Mutations in a nanobody modelled against a Streptomyces effector-associated domain-containing protein

The starting design was a 118-residue nanobody (VHH) that lay across a largely helical face of its target, an effector-associated domain-containing protein from an unclassified Streptomyces. All structures and binding outcomes were computed, not measured.

Target sequence: MDDRDDDPSLRRGRGRPDHEWQRVVVQALTASPVLADRSARAMLVELVGDVLGRPVHLREQATVPLQFLELVRFCVREDGGLPALAHAVRTVAGDGLTADTVGEQVRKFLEAVAPGRAGER

Starting nanobody: EVQLVESGGGLVQPGGSLRLSCAASDYLSNLLAVGWYRQAPGKGREFVAAISRSSITSYADSVKGRFTISRDNSKNTVYLQMNSLRAEDTAVYYCAAPSRRDYDTDYWGQGTQVTVSS

The predicted pose of the binder on its target:
């Protein structure tokens, strides 16, 4: 028996993206010259919490990309967290490729999971 | 509504210094952060520096080591000290503060011109 007869890659093209959008966001954050600075990353976390109106407590991670992933996953779990992240990135790092990439990925994810969007998945 | 007013721009020679001010109509402690941005003719708006409510700072690579952002809550003012100015620093400089209620809306000043020319 060979499961490859059903080509599972074609059957997984619907619905919410797995973790690819998170990887794109983490790569964009990691590539930001502004966010290479520890102070700027601390400001980003503070501003996310200020936008949400509640503190952000993240487990310390061994690398900068893993620390960004922890922030992204926190924002996925929090109501309003992903829009807050997109807003905070634009504030801390300014308009440009990083902010545009993060904003686009957040927008696409939220549209993909929004209930009641008929005909637009 | 928050009003932001920039001042301190002008004409300066390369290597010179200027200090920009951003006066806010609301208490600075009510603003989540204040940032400086700049726009040269024909170019998009570029991040320069930002300072958070707790005075954490961030800088664009192009200005790090030359520019210093600071705040004085008693004067409701954020400053951008610009040293070792270069021709590429020529731009209109704007201060901005994010809106807590609308993720896509920021409060912006009208801008102040900085021109670095020999």
């Amino acid at each position: 028996m060979d499961d490859r007869d059903d080509d599972p890659s074609l059957r997984r093209g619907r619905g919410r993206p797995d973790h690819e959008w998170q990887r794109v966001v983490v790569q964009a954050l990691t590539a930001s010259p502004v966010l290479a600075d520890r102070s700027a990353r601390a400001m980003l976390v503070e501003l996310v919490g200020d936008v949400l109106g509640r503190p952000v407590h993240l487990r310390e991670q061994a690398t900068v990309p893993l620390q960004f992933l922890e922030l992204v996953r926190f924002c996925v779990r929090e109501d309003g967290g992903l829009p807050a992240l997109a807003h905070a990135v634009r504030t801390v790092a300014g308009d440009g490729l990083t902010a545009d990439t993060v904003g686009e990925q957040v927008r696409k994810f939220l549209e993909a999971v929004a209930p009641g969007r008929a005909g637009e998945r | 509504e928050v009003q932001l007013v920039e001042s301190g721009g002008g004409l300066v020679q390369p290597g010179g210094s200027l200090r920009l001010s951003c006066a806010a109509s609301d208490y600075l402690s009510n603003l989540l952060a204040v940032g400086w941005y700049r726009q040269a003719p024909g170019k998009g708006r570029e991040f320069v520096a930002a300072i958070s409510r707790s005075s954490i700072t961030s800088y664009a690579d192009s200005v790090k080591g030359r520019f210093t952002i600071s705040r004085d809550n008693s004067k409701n003012t954020v400053y951008l000290q610009m040293n070792s100015l270069r021709a590429e620093d020529t731009a209109v400089y704007y201060c901005a503060a994010p809106s807590r209620r609308d993720y896509d809306t920021d409060y912006w000043g009208q801008g102040t011109q900085v021109t670095v020319s020999s």

Numbering is sequential along each chain rather than by an antibody scheme. The nanobody's CDR2 followed the target from Ser39 to Asp50: Ile56 rested on Ser39, Ala42 and Met43, Ser52 and Ser54 hydrogen-bonded to Glu46, and Arg53 formed a salt bridge with Asp50. Leu32 of CDR1 covered target Leu47, Asp50 and Val51, while Pro98, Ser99 and Tyr103 of CDR3 gathered around target His87. Framework Phe47 lay against target Val34 and Val92 to Gly94. Each candidate was made from the running best, initially this design, and compared with it.

The first candidate, Ile56→Thr/Asp102→Asn, ranked lower. Ile56 had covered target Ala42 and Met43, whereas Asp102 only grazed His87. The model could not place the mutant reliably. Threonine offers less nonpolar surface and asparagine removes a charge, but their effects could not be separated.

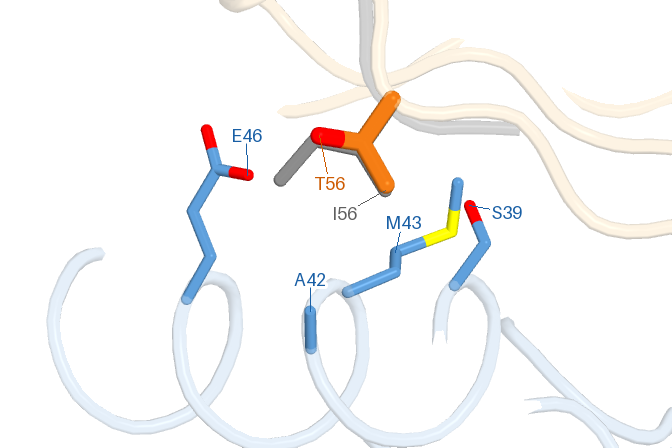
Ile56→Thr beside target Ser39, Ala42, Met43 and Glu46, with the old side chain gray, the new one orange and target residues blue. Throughout, dashed lines are the polar contacts of just the one model drawn; a bond that most other predictions lack is treated as absent in the text.

Leu32→Trp/Arg53→Tyr was a far poorer predicted binder, with no dependable docked structure. A bulky indole replaced the leucine fitted against target Leu47 and Val51, and tyrosine could not reproduce the salt bridge to Asp50. Crowding, the lost charge pair or both may have been responsible.

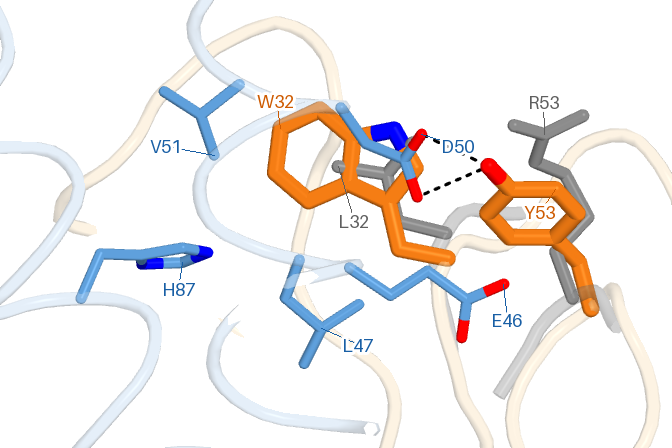
Leu32→Trp/Arg53→Tyr with target Glu46, Leu47, Asp50, Val51 and His87.

Ala33→Ile/Ile56→Arg ranked below the running best, and its placement was uncertain. Ala33 of CDR1 had been just within reach of target Met43, Leu47 and Thr91, possibly leaving little room for isoleucine. Arginine also brought a charge to the nonpolar patch at Ala42 and Met43, so either mutation could have hurt.

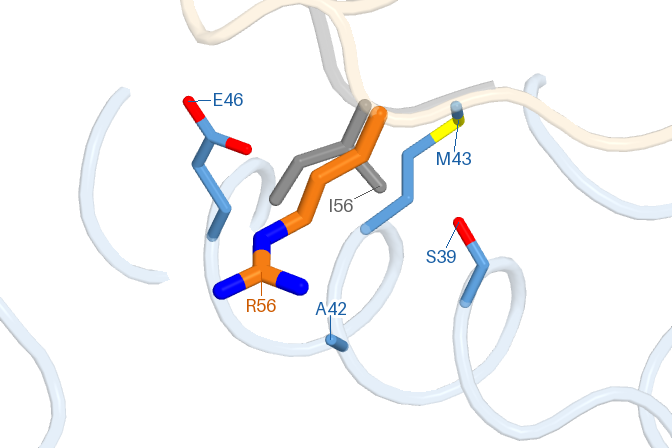
Ile56→Arg near target Ser39, Ala42, Met43 and Glu46.

Tyr103→Asp gave a poorer predicted binder that lacked a well-defined binding mode. The tyrosine had lain against target Val51, Pro83 and His87, with its backbone hydrogen-bonded to His87. A short, charged side chain was probably a poor substitute on this partly nonpolar surface.

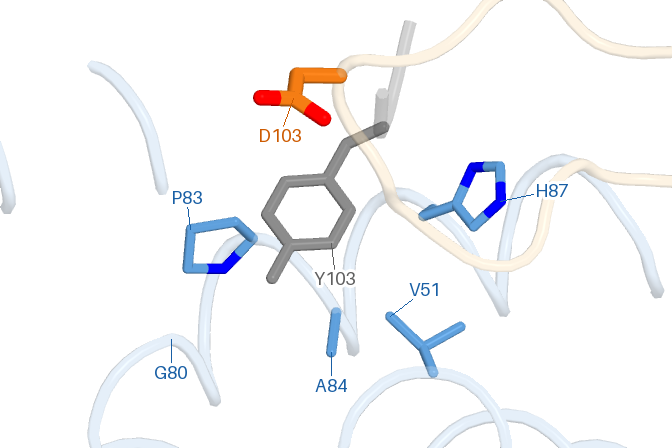
Tyr103→Asp among target Val51, Pro83, Ala84 and His87.

With Tyr59→Leu, the ranking fell and the complex could not be modelled with confidence. Tyr59 of CDR2 had only brushed target Val34, so the contacts did not explain the loss. A role in supporting the nanobody's own structure was possible.

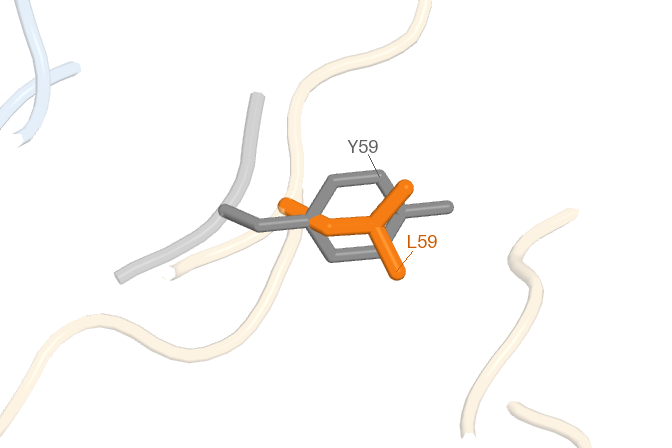
Tyr59→Leu, with no target residue close enough to be drawn.

Ser54→Ala/Tyr103→Gly ranked far lower and yielded no trustworthy arrangement. Alanine removed a hydroxyl that had bonded to target Glu46, while glycine removed the ring against Val51, Pro83 and His87 and may have loosened CDR3. The share of each was unknown.

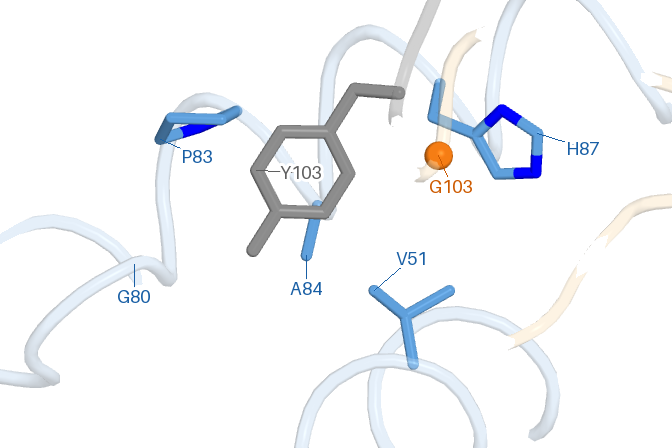
Tyr103→Gly with target Val51, Pro83, Ala84 and His87.

Ser99→Ala left the ranking about the same and was not retained. The serine's backbone had hydrogen-bonded to target His87, whereas alanine made no consistent contact. Nanobody Ala33 gained contact with target Leu47, but Thr57 lost its bond to Ser39 and Tyr103 its packing against His87. The serine side chain appeared dispensable.

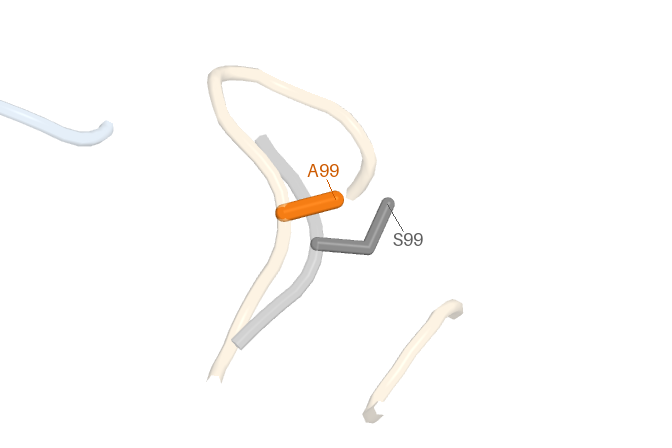
Ser99→Ala, with no target residue near enough to appear.

Predicted binding was much poorer for Tyr59→Ile/Tyr103→Met, whose position on the target was unresolved. Flexible methionine replaced the flat ring beside target Val51, Pro83 and His87. However, Tyr59 had already proved sensitive despite its marginal contact with Val34, so the loss could not be assigned to position 103.

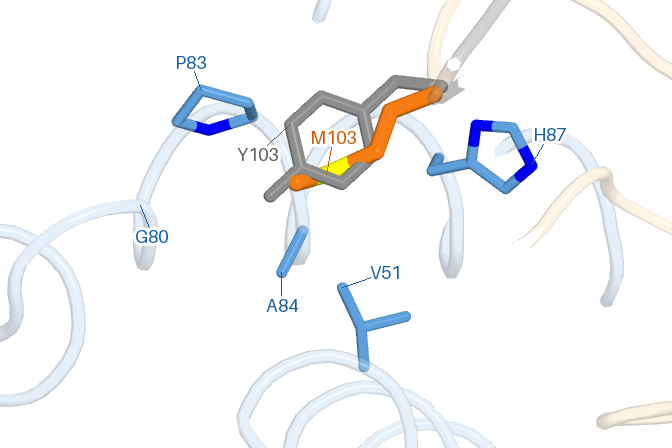
Tyr103→Met next to target Val51, Pro83, Ala84 and His87.

Ser58→Thr/Tyr59→Asp also ranked far lower, without a credible docked model. Ser58 had sat against target Ala40 and hydrogen-bonded to the backbone of Val92. An added methyl group might have crowded that spot, although losing the Tyr59 ring was an equally plausible cause.

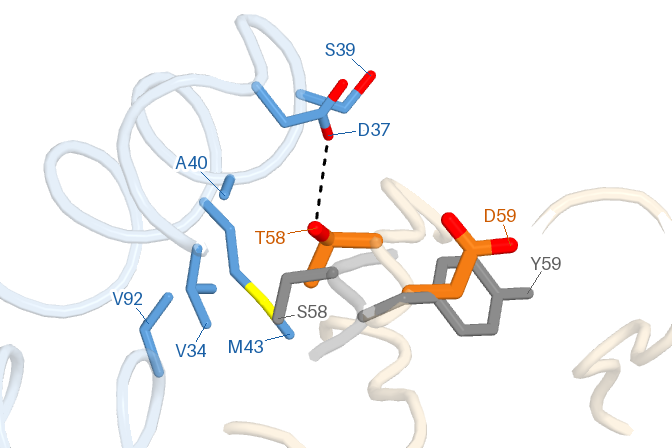
Ser58→Thr/Tyr59→Asp with target Val34, Asp37, Ser39, Ala40, Met43 and Val92.

Ile56→Met ranked higher and became the running best. Methionine kept the contacts with target Ala42 and Met43 but not Ser39. Nanobody Ser58 gained packing against target Val92, and Tyr37 moved its hydrogen bond from the backbone of Thr91 to that of Arg90. Meanwhile, nanobody Ala50 lost contact with Met43, and Ser54 its backbone bond to Glu46. A side chain unbranched at the β-carbon may have let CDR2 settle more comfortably.

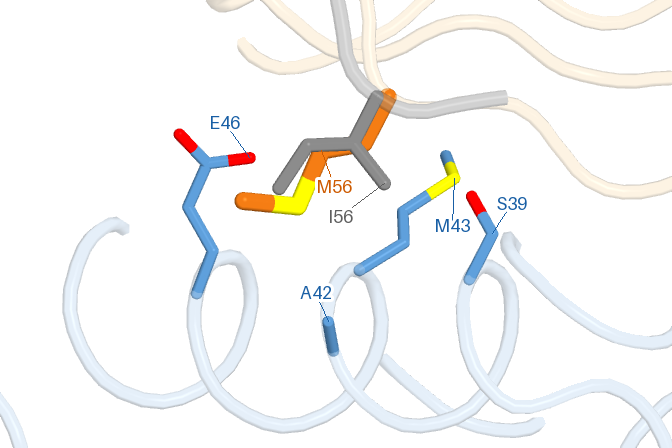
Ile56→Met against target Ser39, Ala42, Met43 and Glu46.

In this background, Tyr103→Gln was a far poorer predicted binder and could not be docked convincingly. Tyr103 had rested on target Pro83 and His87, with backbone hydrogen bonds to His87 and Arg90. Glutamine could in principle keep those bonds, so the ring probably helped hold CDR3 in place in this design.

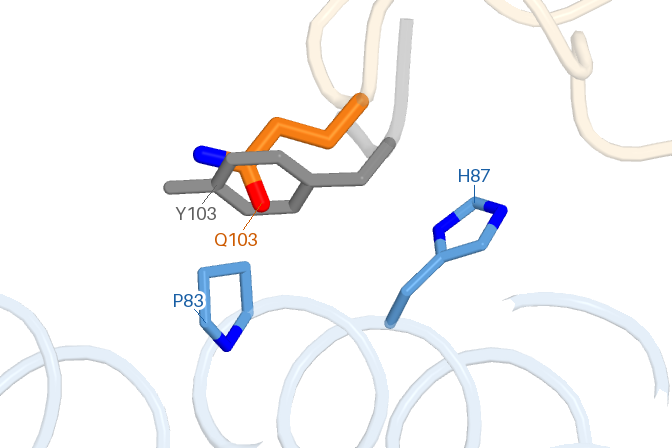
Tyr103→Gln laid onto the earlier design's pose, with target Pro83 and His87.

Asp106→Tyr ranked far higher and was carried forward with Met56. The CDR3 aspartate had formed a salt bridge with target Arg90. Tyrosine instead lay along His87, Arg90 and Thr91, hydrogen-bonding to the backbones of His87 and Thr91 and to the Thr91 side chain. A ring with a polar tip apparently suited this helix better than a charge pair. Elsewhere, nanobody Lys64 paired with target Asp37 and Ser54 regained its backbone bond to Glu46, while Tyr37 and Tyr103 lost their bonds to Arg90.

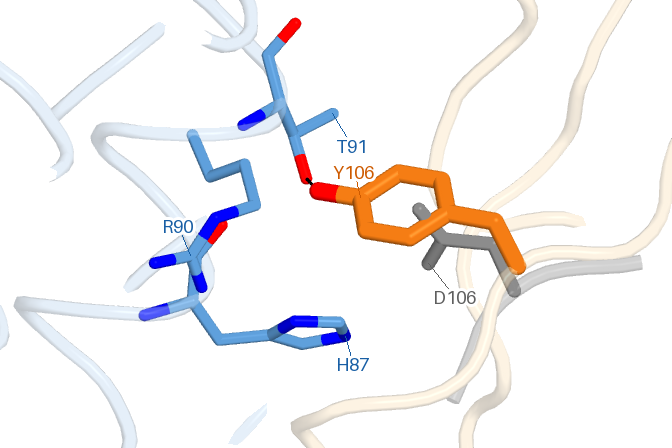
Asp106→Tyr beside target His87, Arg90 and Thr91.

Ser52→Thr dropped the ranking sharply and left the binding mode in doubt. Ser52 had been tucked against target Met43 while hydrogen-bonding to Glu46. Because threonine retains a hydroxyl, the likely problem was its extra methyl group in a tight space.

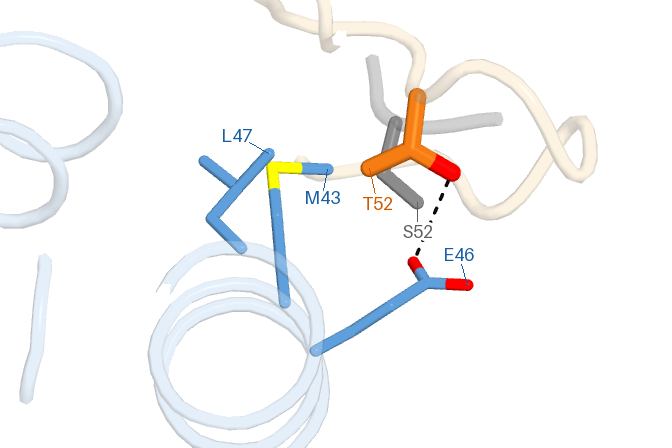
Ser52→Thr with target Met43, Glu46 and Leu47.

Tyr103→Ile/Tyr106→Met was a much poorer predicted binder. Ile103 preserved contact with target Val51 and His87, including the backbone hydrogen bond, but no longer reached Pro83 or Ala84. Met106 merely grazed His87 and made none of the tyrosine's hydrogen bonds. The contacts pointed more to position 106, although neither mutation was tested alone.

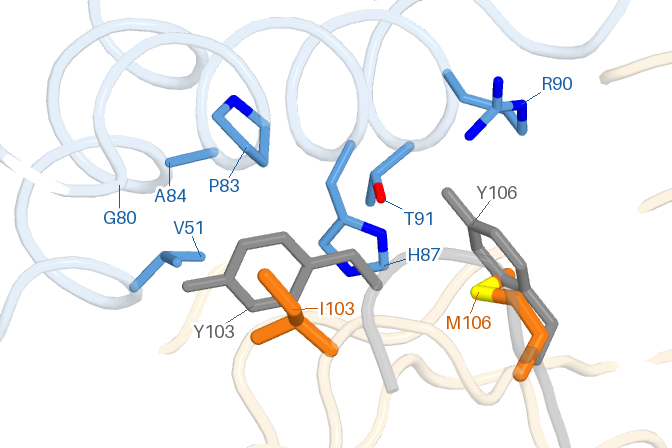
Tyr103→Ile/Tyr106→Met with target Val51, Pro83, Ala84, His87, Arg90 and Thr91.

Tyr103→Ser ranked about level with the running best and was not adopted. Serine kept the backbone bond and contact with target His87 but gave up Val51, Pro83 and Ala84. Nanobody Tyr106 also lost packing against His87 and Arg90, and Tyr37 against Gly94. The contacts did not explain this tolerance. Tyr106 may have made the ring at 103 less necessary, or serine may simply have fitted better than earlier replacements.

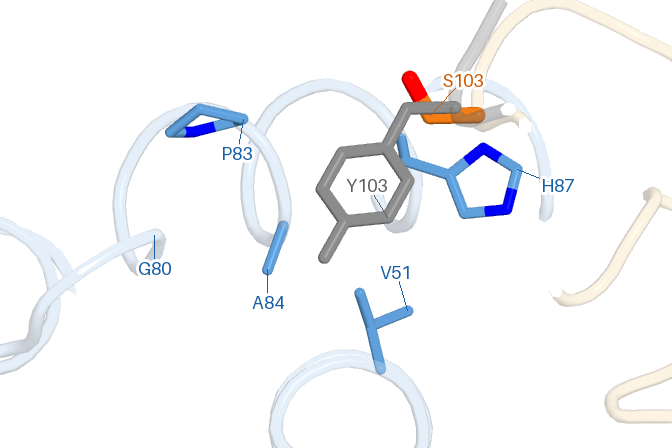
Tyr103→Ser near target Val51, Pro83, Ala84 and His87.

Met56→Asn/Ser99→Gly was a better predicted binder, and both mutations entered the running best. Met56 had by then touched only target Met43, whereas asparagine contacted Ala42 and Met43 and hydrogen-bonded to Glu46. Gly99 lacked the serine's backbone bond to His87 and made no lasting contact. Nanobody Ala50 regained target Met43, while Tyr37, Pro98 and Tyr103 lost packing against Gly94, Thr91 and Pro83, respectively. The new bond was a plausible benefit, but glycine's flexibility could also have contributed.

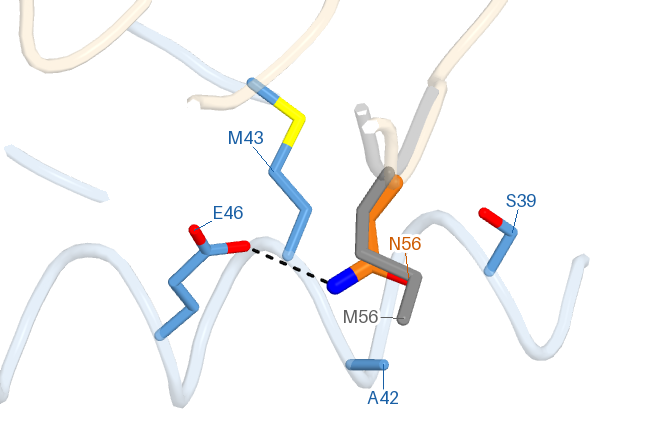
Met56→Asn with target Ser39, Ala42, Met43 and Glu46.

Asn56→Tyr made little difference to the ranking, so asparagine stayed. The ring covered target Ala42, Met43 and Glu46 but lost the hydrogen bond to Glu46. Nanobody Arg53 gained a salt bridge with Glu46, and Tyr106 packed against His87 again. These gains may have offset the missing bond.

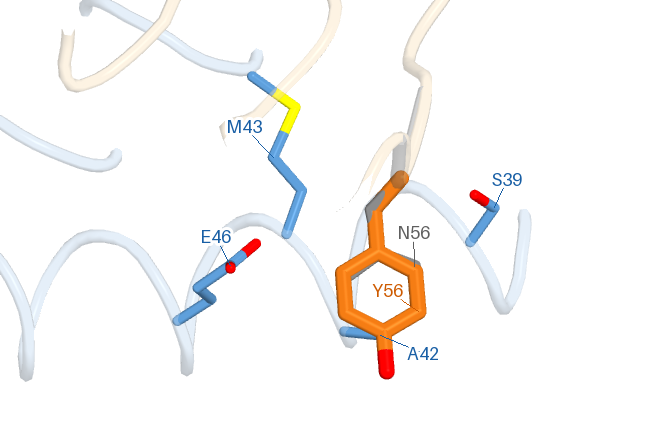
Asn56→Tyr alongside target Ser39, Ala42, Met43 and Glu46.

For Ser54→Arg, the ranking was essentially unchanged, and the serine was kept. Arginine preserved the backbone hydrogen bond to target Glu46 and replaced the hydroxyl's bond with packing, forming no salt bridge. This suggested that the Ser54 hydroxyl was replaceable.

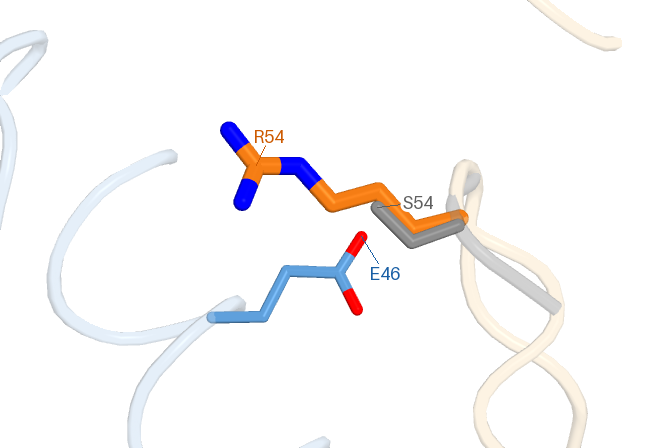
Ser54→Arg beside target Glu46.

The best design overall carried Ile56→Asn/Ser99→Gly/Asp106→Tyr. It ranked far higher than the starting design, and its interface was predicted with confidence.

Final nanobody: EVQLVESGGGLVQPGGSLRLSCAASDYLSNLLAVGWYRQAPGKGREFVAAISRSSNTSYADSVKGRFTISRDNSKNTVYLQMNSLRAEDTAVYYCAAPGRRDYDTYYWGQGTQVTVSS

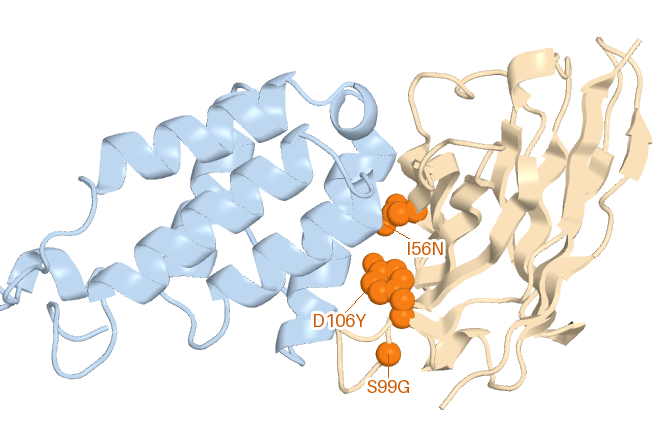
The whole final complex, with the target pale blue, the nanobody pale orange and side chains that differ from the start as orange spheres.

The predictions favored a binder that gripped two helical stretches of the target. Along the stretch bearing Met43, Glu46 and Asp50, they favored a small serine at nanobody position 52 and a backbone hydrogen bond from 54 to Glu46. Position 56 did best with a side chain unbranched at the β-carbon that covered Ala42 and Met43, with asparagine and tyrosine ranking alike. Leu32 and Arg53 at target Asp50, Ser58 between Ala40 and Val92, and Phe47 against Val92 to Gly94 persisted, although none was tested alone.

Along the stretch from target His87 to Thr91, the predictions strongly favored tyrosine over aspartate at nanobody position 106, and its hydrogen bond to Thr91 remained in the final model. Position 103 supplied a backbone bond to His87, with tyrosine the safest choice and serine tolerated alongside Tyr106. Small residues sufficed at 99. The predictions argued against threonine at 52, against aspartate or glutamine at 103, at least without Tyr106, and against replacing Tyr59, despite its slight contact with the target.